# Tuning an antibody Fv against a DNA methyltransferase domain

The binder covers a surface of short helical stretches and adjoining loops, where acidic and basic side chains lie among hydrophobic ones. This surface belongs to a bacterial 6-O-methylguanine DNA methyltransferase, DNA binding domain protein. None of the binders here has been made or assayed, so structures and binding effects alike are predictions.

Target sequence: MAVDIASFRKDVYSIVASIPRGRVLSYGQVAWLTGHPTHCRLVGSVLHGAAESDGLPCHRVVNSAGRTVPGWQEQRRLLEAEGITFRPNGCVDMKKWQWKLE

Starting Fv: VH: EVQLLESGGGLVQPGGSLRLSCAASGFTFSDYAMSWVRQAPGKGLEWVSSINEGGSATYYADSVKGRFTISRDNSKNTLYLQMNSLRAEDTAVYYCAREGDTRTGRSKGFDVWGQGTTVTVSS VL: QAVLTQPASLSASPGASASLTCTLRSGINVGRYVIYWYQQKPGSPPQYLLRYTTESFKQQGSGVPSRFSGSKDASANAGILLISGLQSEDEADYYCMISGVTSDVFGGGTKLTVL

The predicted pose of the binder on its target:
């Protein structure tokens, strides 16, 4: 399935901007909300390219198990600063902190 | 009935301290993030500080960082704002506000506000 | 330079529409923020009206009439509050707000007069 990358990027940015402090979404949830539920890897690619100076809370997106981005050590610290707790396996406690959308 | 009731305002000299309280009733206080918002006489709204449900995350406007401390006691259903090193520009009505719930999440749609308590910082 | 700019006042007739703008500072893209709107009547605390991110990602406050709606004008870098079918009780101050990663910012407010 072909997607318009510019349109997809705008949708991803709008969804991520809406994640409240102290909550997370998974890449699959973001993809589903764009209307492209099979494109969770493209969500990751789009967010990797986002400028940090834009204030977009990319740190609030984790995988479905609650795993943070490998090699992004600051992500966990940013989430913990928002009061988000981690399980002993190093994943976000998704039962508690996953945003349950309307 | 869901209510927020602020207290602790008053007249204080520059450099002084006050502690504001906000008593919550009619809802499960520990389920909600809370904020303080102030309004100087004849002026607009200014966000001051926020605290998450458990009190483990706090946020401050730059104008108050290092001087104000937000806290909560969930066993007493009370939100606090400790204000130190007060300045004339801190003169305002201080509102306690409950962060809204977008089903089970949080939102800056502050859905419940108190009546406010007045702080006047004047020599 | 203010982060959010609102006109200080606006007047409109009963039954007409009012379009209240909330312009973000250059370098801050409206498309990347949730725009919150609040109403404040004299002597009262503010009341939440609605928030708007996109048409598929918006929320009306509890009990807020549908004649209040939000939108964005990307070319003006602004959030918009539209009030249609203006009534005398809509005379109030209106504030926009954005939520950043660690801070929130209100606009300066618009005084709406219904004449």
């Amino acid at each position: 399935m072909a997607v318009d990358i510019a349109s997809f990027r705008k949708d991803v940015y709008s969804i991520v901007a809406s994640i409240p402090r102290g909550r997370v979404l998974s890449y699959g949830q973001v993809a589903w909300l764009t209307g492209h539920p099979t494109h969770c890897r493209l969500v990751g690619s789009v967010l990797h390219g986002a400028a940090e100076s834009d204030g977009l809370p990319c740190h609030r997106v984790v995988n479905s198990a609650g795993r943070t981005v490998p090699g992004w050590q600051e992500q966990r610290r940013l989430l913990e600063a928002e009061g988000i707790t981690f399980r002993p396996n190093g994943c976000v406690d998704m039962k508690k902190w996953q945003w349950k959308l309307e | 009935e869901v209510q927020l009731l602020e207290s602790g305002g008053g007249l204080v000299q520059p450099g002084g301290s006050l502690r504001l309280s906000c008593a919550a009733s009619g809802f499960t206080f520990s389920d909600y993030a809370m904020s303080w918002v102030r309004q100087a006489p004849g002026k607009g709204l200014e966000w001051v500080s926020s605290i998450n449900e458990g009190g483990s995350a706090t946020y401050y406007a730059d104008s108050v960082k290092g001087r104000f401390t937000i806290s909560r006691d969930n066993s007493k259903n009370t939100l606090y704002l400790q204000m130190n090193s007060l300045r004339a520009e801190d003169t305002a009505v201080y509102y306690c506000a409950r962060e809204g719930d977008t089903r089970t999440g949080r939102s800056k749609g502050f859905d419940v506000w108190g009546q406010g308590t007045t702080v006047t910082v004047s020599s | 330079q203010a982060v959010l700019t609102q006109p200080a006042s606006l007047s409109a007739s009963p039954g007409a529409s009012a379009s209240l703008t909330c312009t973000l500072r250059s370098g801050i893209n409206v498309g990347r923020y949730v725009i919150y709107w609040y109403q404040q009547k004299p002597g009262s605390p503010p009341q939440y009206l609605l928030r708007y991110t996109t048409e598929s990602f918006k929320q009306q406050g509890s009990g807020v009439p549908s004649r209040f709606s939000g939108s964005k004008d990307a070319s003006a870098n602004a959030g918009i509050l539209l009030i249609s079918g203006l009534q005398s009780e809509d005379e109030a101050d209106y504030y926009c707000m954005i939520s950043g990663v660690t801070s929130d910012v209100f606009g300066g407010g618009t005084k709406l007069t219904v004449l």

HC and LC mark residues of the binder's heavy and light chains, numbered sequentially along each chain. Each variant is built on the running best, initially the starting design, and compared with it.

## Variant 1: tyrosine in place of both HC Glu53 and LC Val101

HC Glu53, in CDR-H2, forms a salt bridge with target Arg23. LC Val101, in CDR-L3, makes a backbone hydrogen bond to target Arg60.

Predicted affinity falls sharply, and the variant cannot be placed reliably on the target. Losing the salt bridge or adding bulky rings could be responsible, but the two substitutions cannot be judged separately.

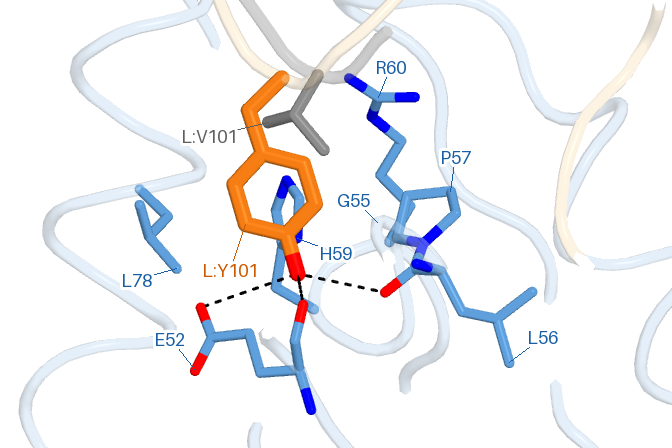
Tyrosine in place of LC Val101, with the old side chain gray, the new one orange and target residues, including His59 and Arg60, blue. These views use one predicted model apiece and draw its polar contacts as dashes; only those that persist from model to model count as bonds in the text.

## Variant 2: arginine in place of HC Ala57, aspartate in place of LC Val34

HC Ala57, in CDR-H2, rests against target Glu82, and LC Val34, in CDR-L1, against target Ser18.

The predicted effect is strongly negative, with no dependable bound structure. Both substitutions put charge where a small nonpolar group meets a helix, so crowding or the cost of burying a charge may contribute.

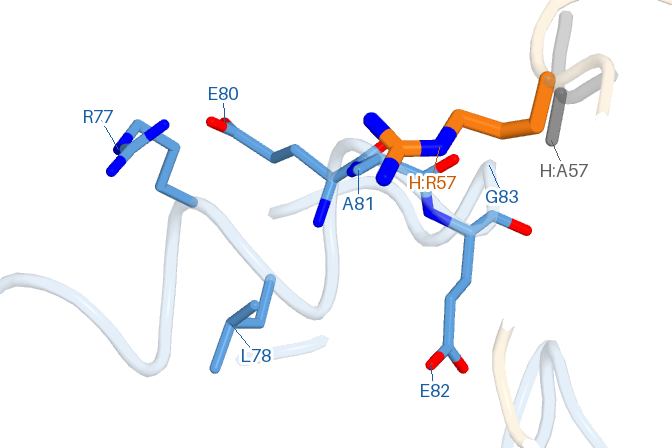
Arginine in place of HC Ala57, overlaid on the earlier design's pose near target Ala81, Glu82 and Gly83.

## Variant 3: leucine in place of LC Thr53

LC Thr53, in CDR-L2, lies against target Ser14 and hydrogen-bonds to target Ser18, one helical turn along.

This substitution alone is predicted to impair binding severely, and the binding mode becomes uncertain. Leucine is larger and lacks a hydroxyl, which suggests that these serines prefer a small polar partner.

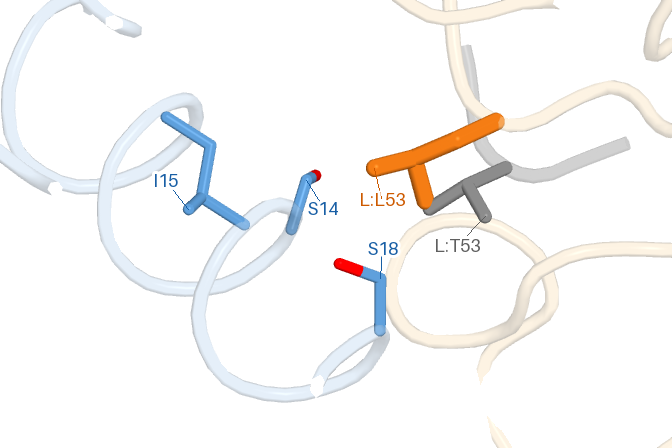
Leucine in place of LC Thr53, beside target Ser14, Ile15 and Ser18.

## Variant 4: asparagine in place of HC Ala57, tyrosine in place of LC Val101

HC Ala57 contacts target Glu82, while the backbone of LC Val101 bonds to target Arg60.

Predicted affinity falls steeply, leaving no trustworthy contacts to inspect. The LC tyrosine is shared with variant 1 and is therefore a suspect, though neither variant isolates it. The starting design remains the running best.

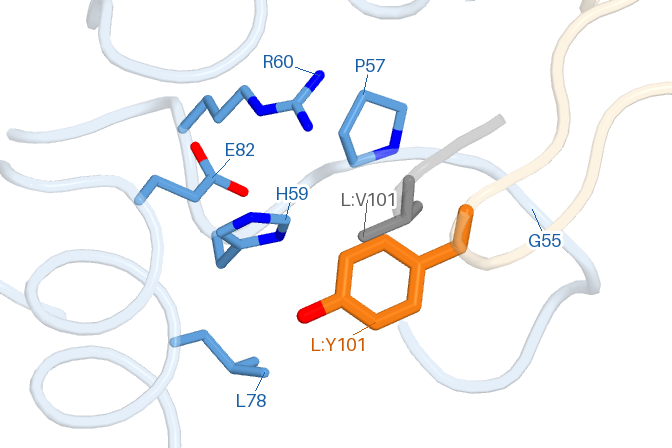
Tyrosine in place of LC Val101, near target His59, Arg60 and Glu82.

## Variant 5: serine in place of LC Thr54

LC Thr54, in CDR-L2, only grazes target Ser14.

Predicted affinity rises, and this variant becomes the running best. Serine keeps the same faint contact. Elsewhere, hydrogen bonds appear from LC Arg32 to target Ser53 and from LC Ser99 to target Arg21. HC Arg106 no longer sits near the like charge of target Arg23, although LC Arg32 loses its packing against target Asp54. Removing a methyl group may let the Fv settle differently, but the local contact does not explain the gain.

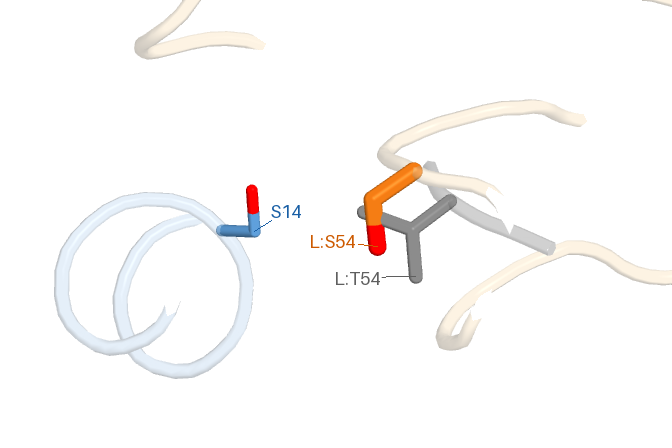
Serine in place of LC Thr54, next to target Ser14.

## Variant 6: isoleucine in place of HC Gly105, phenylalanine in place of LC Tyr33

HC Gly105, in CDR-H3, just reaches target Trp99. LC Tyr33, in CDR-L1, brushes target Ala17, Asp54 and Gly55.

The pair is predicted to improve binding, and both substitutions are carried forward. HC Ile105 nestles against target Trp99 and Leu101 and forms a backbone-to-backbone hydrogen bond with target Lys100, while LC Phe33 keeps the tyrosine's light contacts. Among other shifts, HC Thr104 gains a backbone hydrogen bond to target Trp99. Covering a hydrophobic patch is a plausible reason for the gain, although the phenylalanine may also contribute.

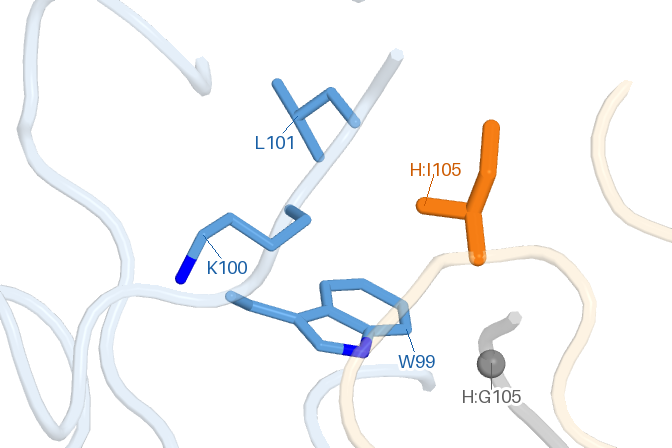
Isoleucine in place of HC Gly105, with target Trp99, Lys100 and Leu101.

## Variant 7: arginine in place of LC Gly100

LC Gly100, in CDR-L3, hydrogen-bonds through its backbone to target Arg21.

Predicted affinity is essentially unchanged, so the running best keeps glycine. Arginine preserves the bond and adds no contact, probably because this position works through its main chain.

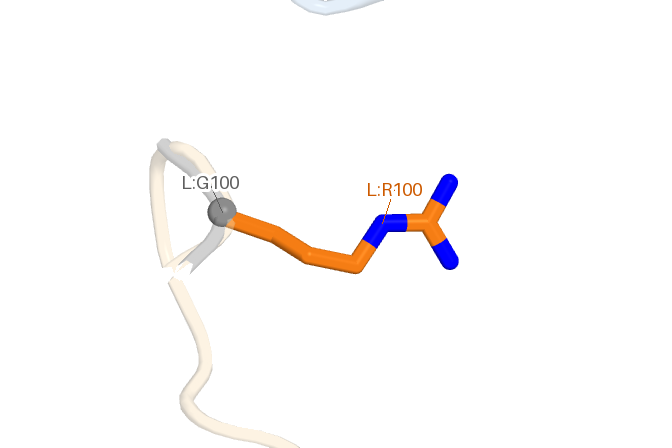
Arginine in place of LC Gly100, with no target residue close enough to draw.

## Variant 8: arginine in place of LC Asp104

LC Asp104, also in CDR-L3, forms a salt bridge with target Arg21.

A large fall in predicted affinity follows, and no convincing complex emerges. Reversing the charge likely turns attraction to that arginine into repulsion.

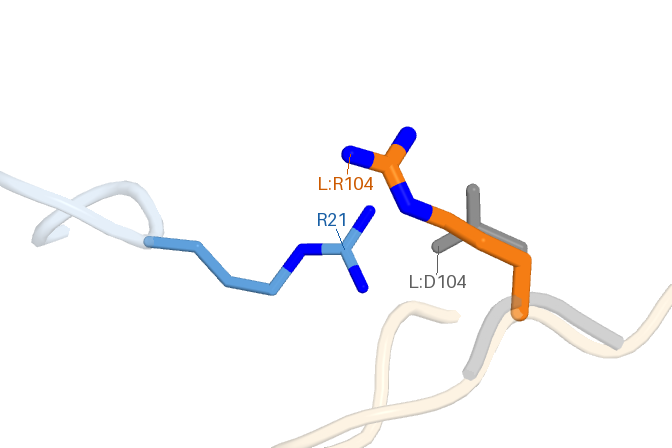
Arginine in place of LC Asp104, shown with target Arg21.

## Variant 9: aspartate in place of HC Thr104

HC Thr104, in CDR-H3, leans on target Lys100 and makes a backbone hydrogen bond to target Trp99.

Here the predicted effect is negative. Aspartate loses both contacts and lies near the like charge of target Glu102, while HC Ile105 loses its backbone bond to target Lys100. The loop appears to fit less well, perhaps aggravated by repulsion.

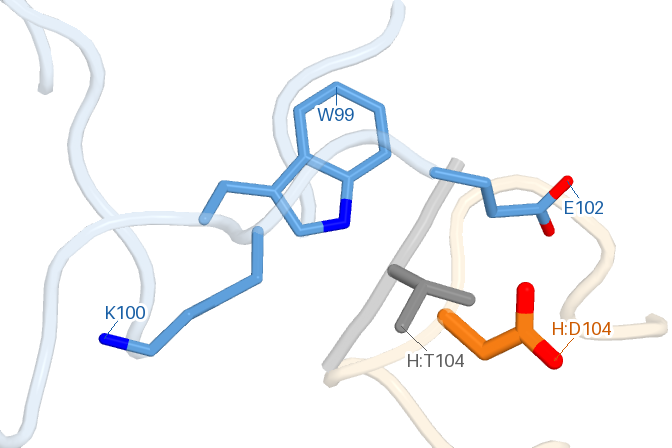
Aspartate in place of HC Thr104, near target Trp99, Lys100 and Glu102.

## Variant 10: glutamine in place of HC Thr104

The same threonine, with its contacts to target Trp99 and Lys100, now gives way to a longer, neutral side chain.

This too is predicted to impair binding. Glutamine finds no lasting partner, HC Arg103 and Ile105 lose their backbone bonds to target Lys100, and the isoleucine leaves target Leu101. Charge cannot explain both results at this position; threonine's compact, branched shape may support the backbone pairing.

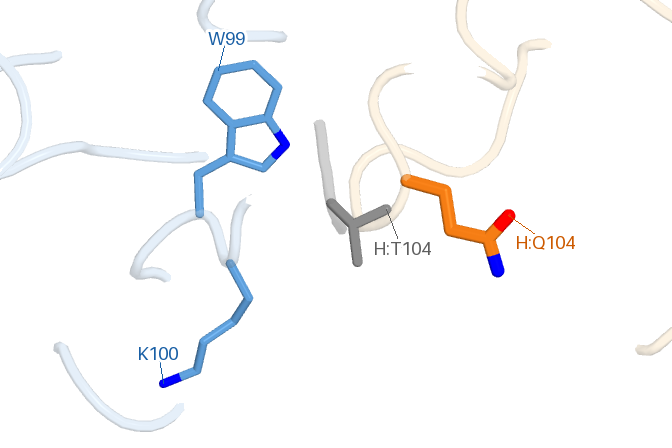
Glutamine in place of HC Thr104, beside target Trp99 and Lys100.

## Variant 11: threonine in place of HC Arg106

In the running best, HC Arg106 of CDR-H3 has only a glancing contact with target Glu102.

Predicted affinity falls. Threonine makes no persistent contact with the target, and so small a difference leaves the result largely unexplained. Arginine might shape the loop or attract the glutamate from a distance.

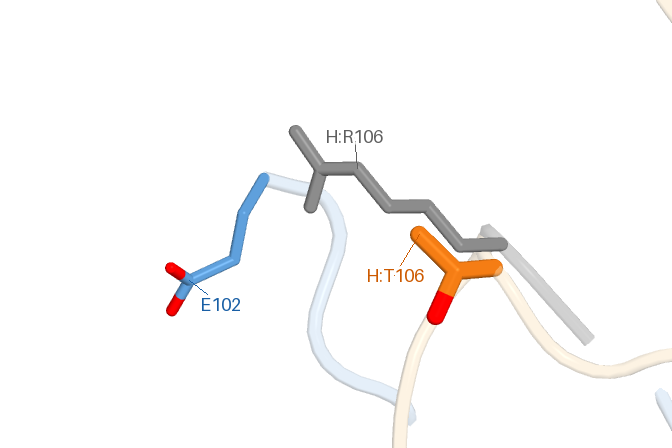
Threonine in place of HC Arg106, with target Glu102.

## Variant 12: lysine in place of LC Ser56

LC Ser56, in CDR-L2, has no consistent contact with the target.

The predicted effect is positive, and lysine joins the running best. It lies against target Asp11 and forms a salt bridge with it, while LC Phe57 gains contact with target Ser14. Its length and positive charge probably let it engage an acid beyond serine's reach.

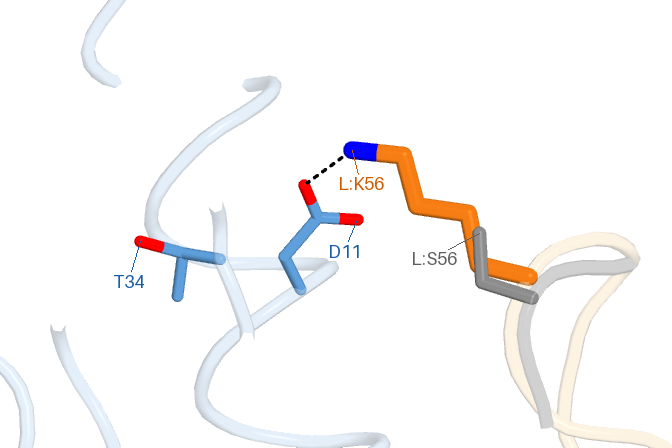
Lysine in place of LC Ser56, near target Asp11 and Thr34.

## Variant 13: phenylalanine in place of LC Asp104

This substitution exchanges the salt-bridge partner of target Arg21 for an uncharged ring.

The exchange is predicted to impair binding, so aspartate stays. Phenylalanine rests against the target arginine, which loses hydrogen bonds to LC Ser99, Gly100 and Val101 and instead engages HC Ser50, HC Glu99 and LC Thr102. Together with variant 8, this suggests that a negative charge here holds the arginine within the CDR-L3 network.

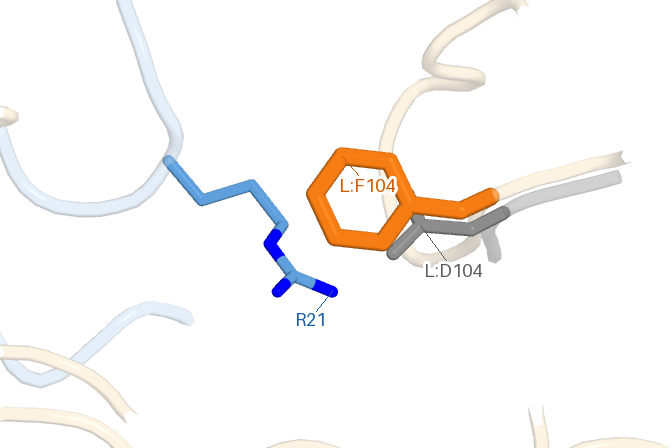
Phenylalanine in place of LC Asp104, next to target Arg21.

## Variant 14: glutamate in place of HC Thr102, aspartate in place of LC Arg51

HC Thr102, in CDR-H3, sits against target Pro20 and makes a backbone hydrogen bond to target Trp99. LC Arg51, in the framework, skims target Ser18.

Predicted affinity falls far below that of the running best, with no well-defined docking. Glutamate may fit poorly against the proline, or the framework charge reversal may disturb nearby loops; their effects cannot be separated.

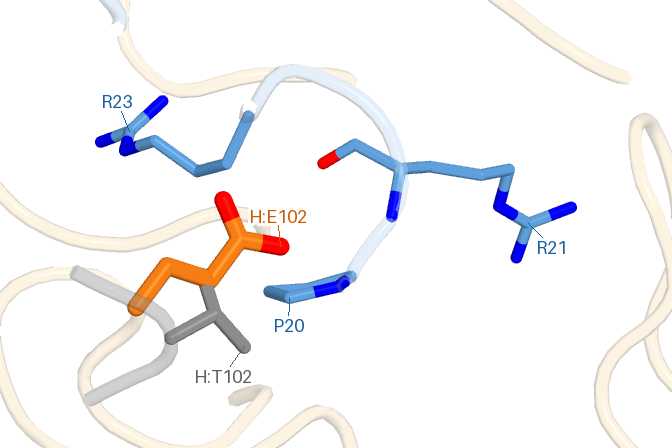
Glutamate in place of HC Thr102, with target Pro20, Arg21 and Arg23.

## Variant 15: tyrosine in place of LC Arg32, threonine in place of LC Ser54

LC Arg32, in CDR-L1, lies across target Tyr13, Asp54 and Leu56. LC Ser54 lightly touches target Ser14, and its substitution reverses variant 5.

Together they have a negative predicted effect, and neither is kept. Tyrosine retains target Tyr13 and Asp54 but misses Leu56. Packing also disappears between HC Ile105 and target Leu33, LC Lys56 and target Asp11, and LC Phe57 and target Ser14. Given variant 5, threonine probably contributes, so the tyrosine's own effect is uncertain.

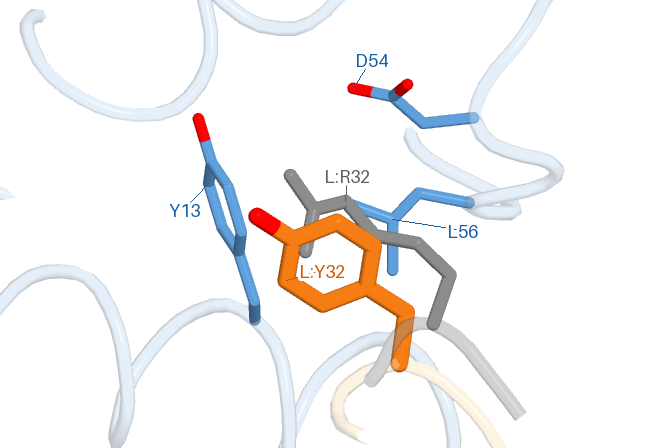
Tyrosine in place of LC Arg32, near target Tyr13, Asp54 and Leu56.

## What the predictions favor

The overall best is variant 12, with predicted affinity far above the start. It carries HC Ile105, LC Phe33, LC Ser54 and LC Lys56.

Final Fv: VH: EVQLLESGGGLVQPGGSLRLSCAASGFTFSDYAMSWVRQAPGKGLEWVSSINEGGSATYYADSVKGRFTISRDNSKNTLYLQMNSLRAEDTAVYYCAREGDTRTIRSKGFDVWGQGTTVTVSS VL: QAVLTQPASLSASPGASASLTCTLRSGINVGRFVIYWYQQKPGSPPQYLLRYTSEKFKQQGSGVPSRFSGSKDASANAGILLISGLQSEDEADYYCMISGVTSDVFGGGTKLTVL

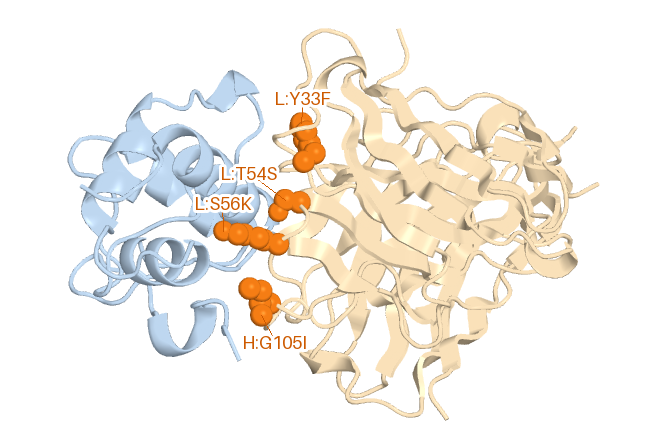
The whole final complex, with the target pale blue, the binder pale orange and side chains that differ from the start as orange spheres.

The predictions favor opposite charges for the target's charged side chains: LC Asp104 for Arg21, LC Lys56 for Asp11 and, less certainly, HC Glu53 for Arg23. Target Arg21 also draws hydrogen bonds from the CDR-L3 backbone, where LC position 100 accepts either glycine or arginine.

Along target Trp99 to Leu101, they favor backbone pairing with CDR-H3, threonine at HC 104 and a hydrophobic side chain at HC 105, whose benefit is seen only alongside LC Phe33. Arginine is preferred over threonine at HC 106. Against the helix bearing target Ser14 and Ser18, small hydroxyl-bearing residues at LC 53 and 54 fare best.

The predictions argue against removing or reversing the charge at LC 104, placing leucine at LC 53, and placing aspartate or glutamine at HC 104. Tyrosine at LC 101, larger residues at HC 57, and acids at LC 34, LC 51 or HC 102 also look risky, though that evidence comes only from paired substitutions.